Redesigning a minibinder against a Planctomycetota amidohydrolase

The target is an amidohydrolase from Planctomycetota, possibly a single domain of it: MTPEDAVQRCNTILAHAWMVRTFLKHADEVQDNEDMLDVPRTLYDSIRAVEPAYQRGDHADYLRRLKGKLPKLRRAAEHFAAHFRDFSPHTNFEMADLSLRGVVRELEEVFSALALPPG

The starting binder had 69 residues: DEDDDESEFRKRIQIRFMERFIEYVKENPSSNSEESKKQMSFWYEALKFMIEDLLDDDDDDDDEDDFDD

Computed backbone of the complex, before any changes:
């Protein structure tokens, strides 16, 4: 996988992450829980952190910064998975959980594919 | 390091990512399964909020909560 291909795939994955973030920021259940607010904040922060590199076309910097955010994204996904049922049984929260875990998994797959080739 | 253009950043991201997500949905067509129906309901609700953010543009609380504490 080339760095350019990886950036385009990550941009698509982050579009899904932004949708999840948008849902969560409008959810009163999340607004009422400080621990849960960390989830949309982490998604926002990660997307904001890579945008300058995306605008410049600096694929290496984009990927380096996003990889650096991945541990916090994983923890945010795990934290949401562990607690969302405490607030709401609504199907949309189940789907947000699946989407957020999917985002993290797909990002990890990109970085695994980048690590394979020459090195 | 884009602190000055936060509102412009959000508008740019909202438009670009909504367009990209719509293409993603078109490439992953739903089925009649129970899981697919749940997924479509969630996606529809989230798209509604994305559209509301674009149309309203009233500086909701995400900038105040997500950014600088």
């Amino acid at each position: 996988m080339t760095p350019e291909d990886a950036v385009q795939r990550c941009n698509t994955i982050l579009a899904h992450a932004w949708m999840v973030r948008t849902f969560l920021k409008h959810a009163d259940e999340v607004q009422d829980n400080e621990d849960m607010l960390d989830v949309p904040r982490t998604l926002y922060d990660s997307i904001r952190a890579v945008e300058p590199a995306y605008q410049r076309g600096d694929h290496a910097d984009y990927l380096r910064r996003l990889k650096g955010k991945l541990p916090k994204l994983r923890r945010a996904a795990e934290h949401f998975a562990a607690h969302f049922r405490d607030f709401s049984p609504h199907t949309n929260f189940e789907m947000a959980d699946l989407s957020l875990r999917g985002v993290v998994r797909e990002l990890e797959e990109v970085f695994s594919a980048l690590a394979l080739p020459p090195g | 390091d884009e602190d000055d253009d936060e509102s412009e950043f959000r508008k740019r991201i909202q438009i670009r990512f909504m367009e990209r997500f719509i293409e993603y949905v078109k490439e992953n067509p739903s089925s009649n399964s129970e899981e697919s129906k749940k997924q479509m309901s969630f996606w529809y609700e989230a798209l509604k909020f994305m559209i509301e953010d674009l149309l309203d543009d009233d500086d909701d609380d995400d900038d105040e909560d997500d950014f600088d504490d």

All structures and outcomes described here are computed predictions that have not been verified by measurement.

The first variant, F49Y+D66A, was predicted to be inconsequential for binding, so the starting design remained the parent, the best design so far. Tyrosine lay against target F23 and H26 just as phenylalanine had, and A66 in the binder's tail settled against target R41 without evident benefit.

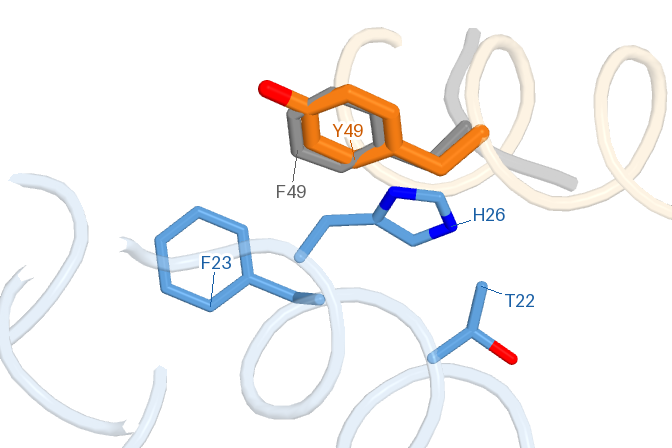
F49Y beside target T22, F23 and H26, with the old side chain gray, the new one orange and target residues blue. Throughout, dashed lines are the polar contacts of just the one model drawn; a bond that most other predictions lack is treated as absent in the text.

Predicted binding after N28V+Q39F was about the same. Binder position 28, in a loop, had no stable contact either way. F39, on the second helix, reached target M95 and L98 where glutamine had only grazed M95, but the pair was not kept.

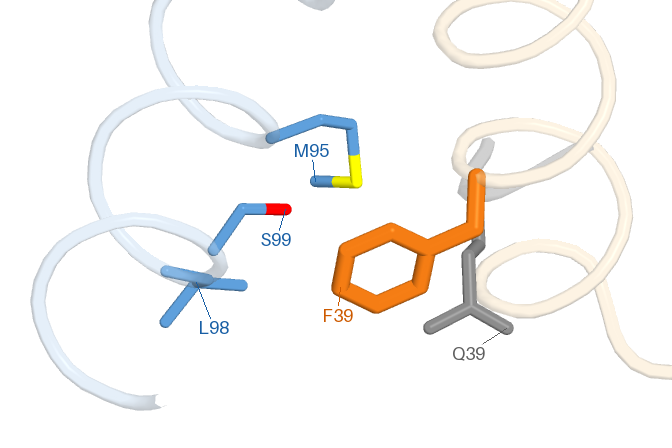
Q39F with target M95, L98 and S99.

Modelled binding strength for E2K+F9S+F42Y was lower than for the parent. On the first helix, F9 had rested against target Y44, I47, R48 and E51, whereas serine only brushed E51. Y42 kept the old ring's contacts and added a hydrogen bond to target S99, while position 2 stayed off the interface. No single change could be blamed.

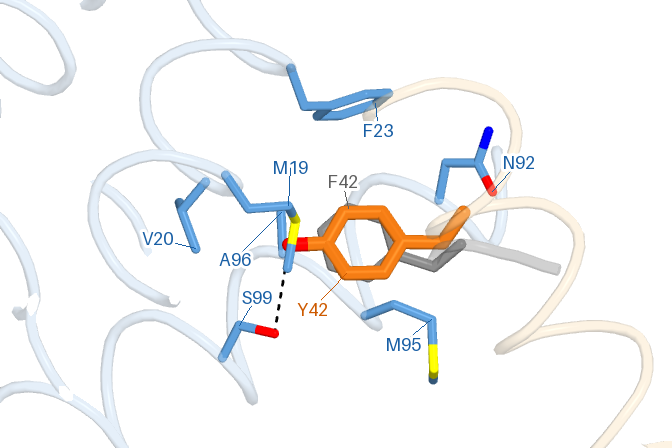
F42Y among target M19, V20, F23, N92, M95, A96 and S99.

E6W+F9K+W43M looked like a worse binder than the parent in the predictions. W6 kept the hydrogen bond to target Y44 but gave up glutamate's salt bridge to R48, and K9 held none of phenylalanine's contacts. Either loss may have mattered. Binder position 43 was marginal before and after.

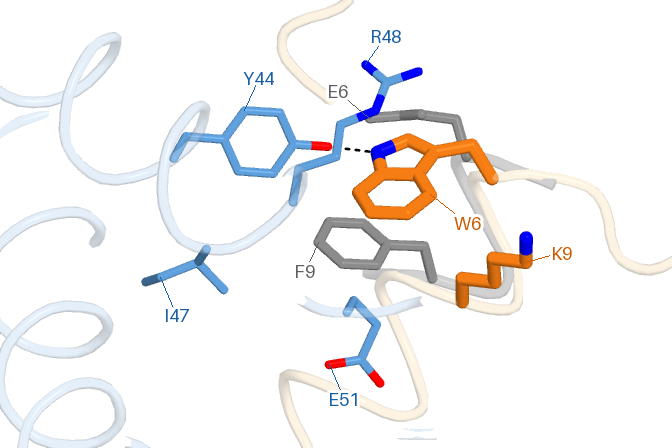
E6W and F9K with target Y44, I47, R48 and E51.

D3E+S7R+Y24T was predicted to bind more strongly and became the new parent. Binder Y24 had no lasting contact, but the smaller threonine hydrogen-bonded to target H16. That bond is a plausible explanation, since positions 3 and 7 stayed off the target, though the changes came together and binder D59 also gained a salt bridge to target K25.

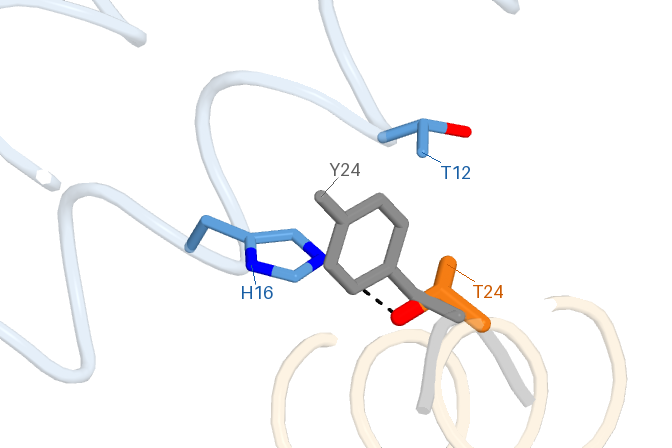
Y24T with target T12 and H16.

The binder bearing F21P+E64N fell far short of the parent in computed binding. F21 had covered target H16 and M19, and proline retained only M19. Proline also tends to distort helices, which may explain why nearby binder R16 and R20 lost their hydrogen bonds to target N11 and T12. In the tail, N64 gave up only a faint contact with target R48.

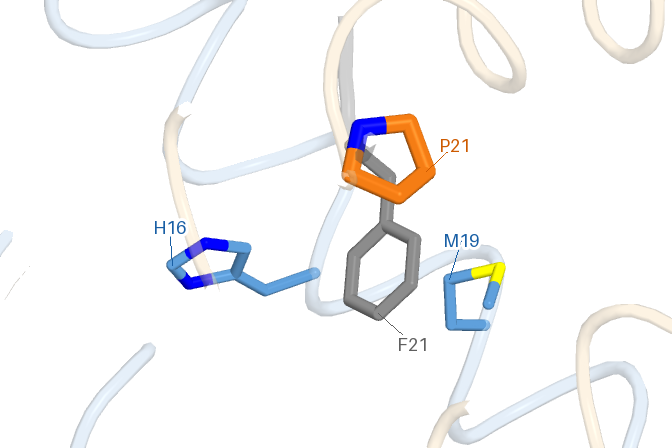
F21P with target H16 and M19.

N28V on its own was predicted to benefit binding and was carried forward, although it had made no difference alongside Q39F in the starting design. Neither asparagine nor valine held on to the target. Elsewhere, binder M50 regained target T22 while binder I13 lost target I47, among other shifts, but the contacts do not clearly explain the gain.

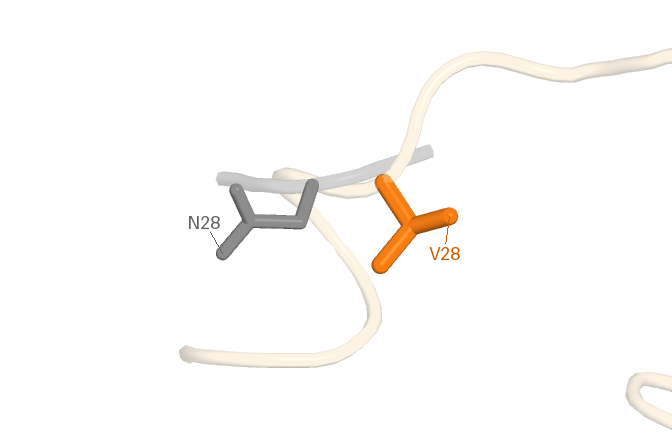
N28V, with no target residue near enough to draw.

Computed binding after Q14R+F21K+E64V was far weaker. R14 stayed against target W18 but brought a positive charge close to target R21 and K25. K21 hydrogen-bonded to target H16, while binder T24 lost its own bond there, and V64 met target Y44. Repulsion and the replacement of an aromatic ring by a charge beside target M19 are both plausible costs.

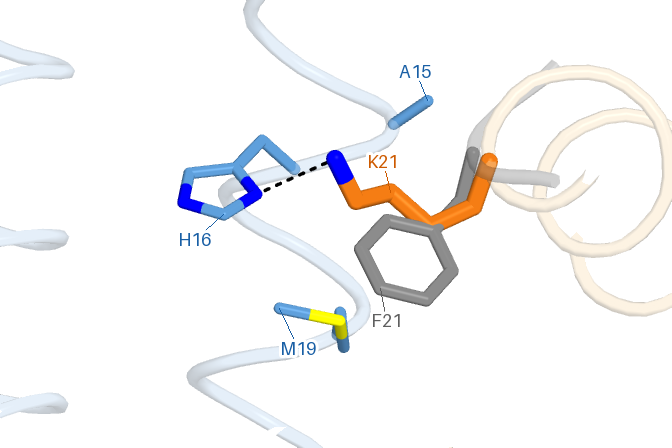
F21K with target A15, H16 and M19.

Predicted binding strength for R16S+T24M was far below the parent's. Binder R16 had made a hydrogen bond to target N11, a salt bridge to E51 and a contact with Y54, all of which the short serine lost. M24 touched target T12 and H16 but lacked threonine's hydrogen bond, and binder R12 lost its salt bridge to E51 too.

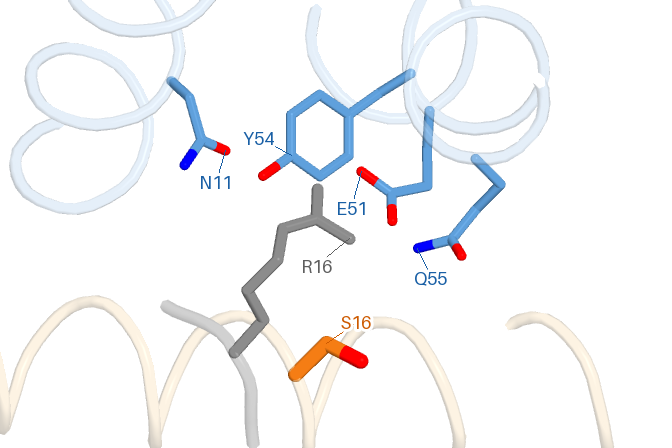
R16S with target N11, E51, Y54 and Q55.

E45A looked like neither a better nor a worse binder in the model. Glutamate had leaned on target F23, whereas alanine only skimmed F23 and N92, suggesting that the longer side chain contributed little. The parent kept E45.

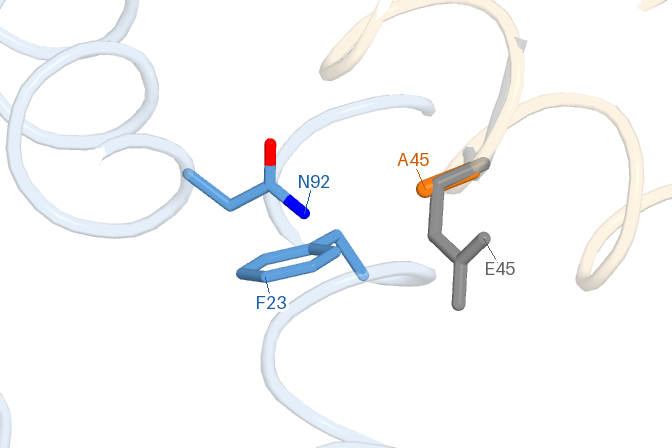
E45A with target F23 and N92.

F17Y+R20L+F42Y was predicted to bind far less strongly than the parent. Y17 preserved the contacts with target L14, A15, W18 and I47, and Y42 again extended to target S99. L20 still touched target A15 but could not replace arginine's hydrogen bond to T12. The links from binder R12 to target E51 and binder T24 to target H16 also vanished, so lost polar contacts may have contributed.

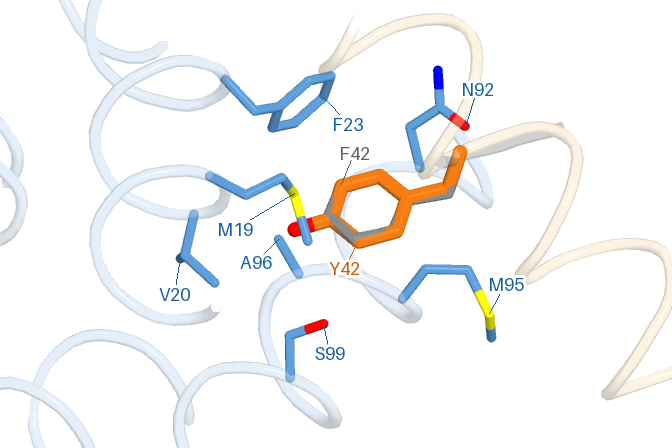
F42Y with target M19, V20, F23, N92, M95, A96 and S99.

The binder bearing F42V greatly underperformed the parent in predicted binding. Phenylalanine had filled a largely hydrophobic patch formed by target M19, F23, N92, M95 and A96, and valine reached only N92 and M95. Binder T24 and D53 also lost their polar links to target H16 and K25. As a lone change, this suggested that the ring anchors the second helix.

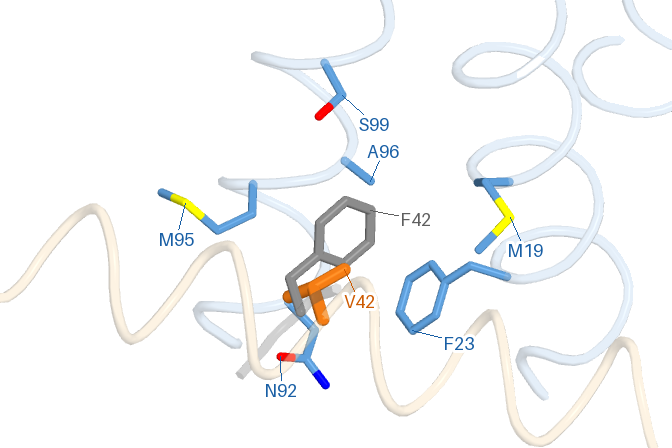
F42V with target M19, F23, N92, M95, A96 and S99.

T24M alone was harmful to modelled binding. Methionine still touched target H16 but lost the hydrogen bond, supporting a role for threonine's hydroxyl. The drop was smaller than for R16S+T24M, implying that removing binder R16 had carried its own cost.

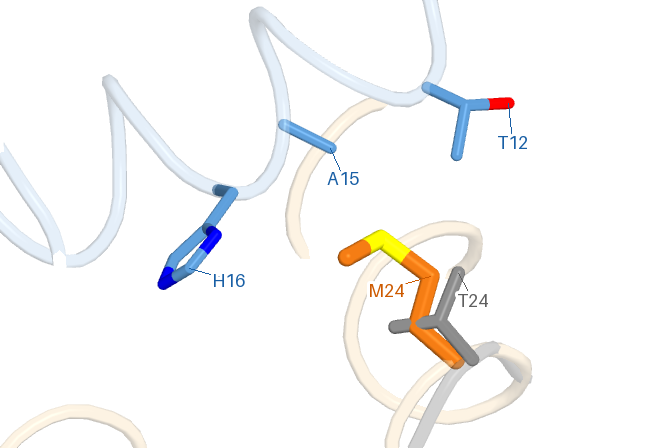
T24M with target T12, A15 and H16.

Predicted binding after F9V was about the same, and the parent stayed. Valine kept target R48 but let go of Y44, I47 and E51, while binder I13 picked up I47 and R48, perhaps compensating. The ring therefore seemed dispensable. The earlier losses with serine and lysine here may have reflected their polarity or the accompanying changes.

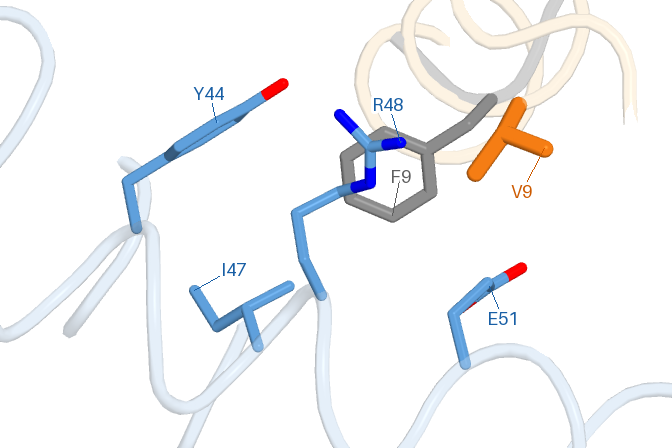
F9V with target Y44, I47, R48 and E51.

Computed binding strength for F67Y seemed level with the parent, and the change was not kept. Phenylalanine had lain against target R41, whereas tyrosine sat on target Y44 and hydrogen-bonded to D45. The tail's partners varied between variants, so it may be too mobile for such a bond to add much.

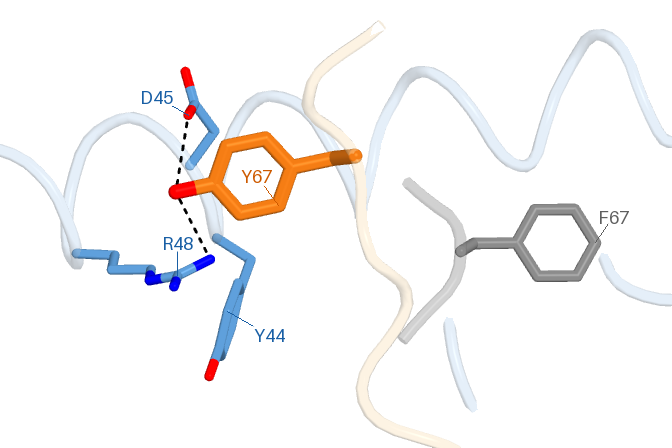
F67Y with target Y44, D45 and R48, the old binder overlaid on the new pose.

D1S+R10Q looked like a better binder in the predictions and became the parent. R10 had only grazed target Y44, but glutamine's amide formed a hydrogen bond with it. Binder I13 and F17 also gained contacts with target I47 and N11, respectively. Position 1 stayed off the target, making Q10 the likelier contributor, though it was not tested alone.

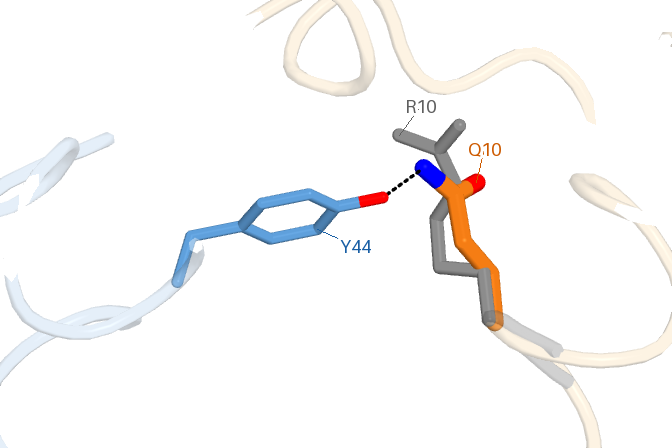
R10Q with target Y44.

M50F+D65P was expected to bind far less strongly than this parent. Binder M50 had fitted against target M19 and T22, and the stiffer phenylalanine met W18 and M19 instead. P65 lost the backbone hydrogen bond that aspartate had made with target R48. Either a poorly fitting ring or a constrained tail could have been responsible.

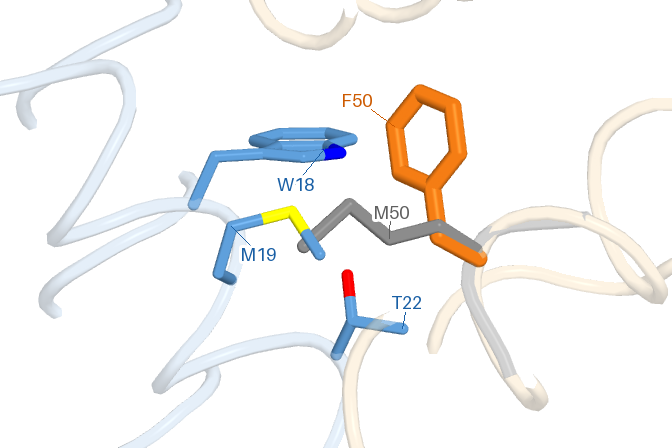
M50F with target W18, M19 and T22.

The binder bearing K11I+E64D underperformed the parent in modelled binding. Position 11 had no stable target contact either way. E64 had formed a salt bridge with target R41 in this parent, and aspartate lost it, perhaps because it carries the same charge on a shorter side chain.

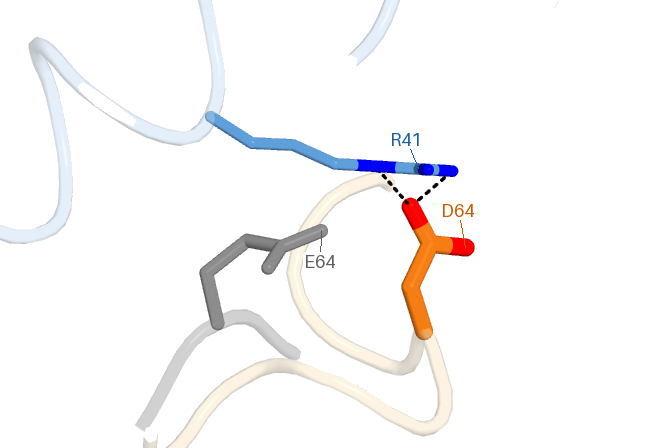
E64D with target R41, the old binder overlaid on the new pose.

F42Y+E64D was predicted to be very harmful to binding. D64 again lost target R41. Y42 added a contact with target S99 and a backbone hydrogen bond with N92, but binder T24 lost its bond to target H16. Every variant containing F42Y did worse, suggesting that the extra hydroxyl fits poorly, although that change was never isolated.

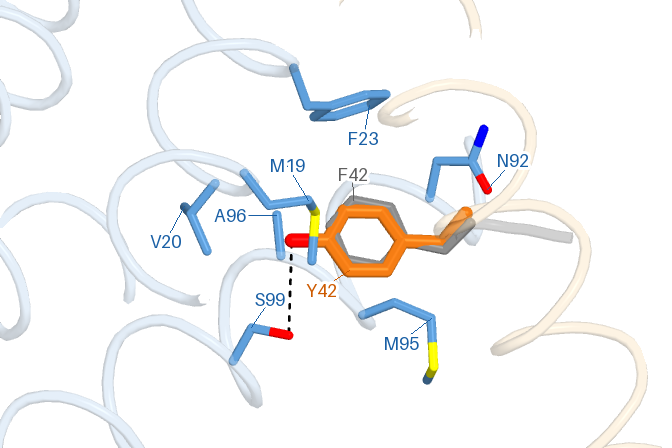
F42Y surrounded by target M19, V20, F23, N92, M95, A96 and S99.

The best design overall carried D1S+D3E+S7R+R10Q+Y24T+N28V. It was predicted to bind far better than the starting design, and its interface was modelled with confidence.

Its sequence was: SEEDDEREFQKRIQIRFMERFIETVKEVPSSNSEESKKQMSFWYEALKFMIEDLLDDDDDDDDEDDFDD

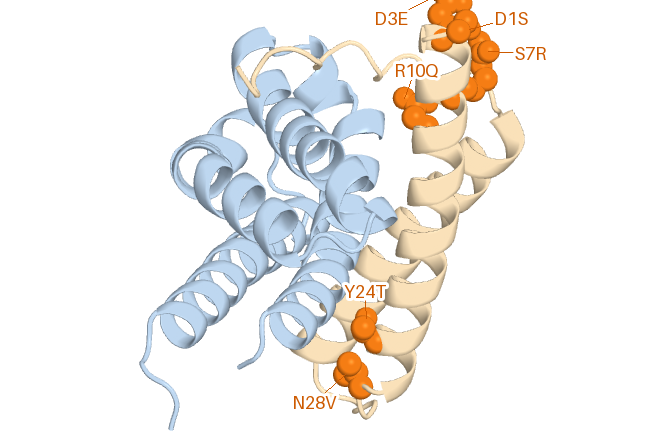
The final complex, with the target pale blue, the binder pale orange and side chains that differ from the start as orange spheres.

For this target, the predictions favor two helices that present a hydrophobic center with polar contacts around it. The clearest anchor is phenylalanine at binder position 42, against target M19, F23 and M95. Binder F17, F21 and the flexible M50 cover the neighboring surface around target W18 and M19, although they were changed only in combinations.

Around that center, the predictions favor a small hydrogen-bonding residue at binder position 24 for target H16, arginine at 16 for target N11 and E51, and probably arginine at 20 for target T12, glutamine at 10 for target Y44 and glutamate at 64 for target R41. Valine at 28 helped for unclear reasons, while positions 9, 45 and 67 tolerated valine, alanine and tyrosine, respectively. The changes to avoid are shrinking F42, removing T24's hydroxyl and cutting R16 short. On less direct evidence, the predictions also disfavor tyrosine at 42, proline or lysine at 21, a positive charge at 14 and a rigid ring at 50.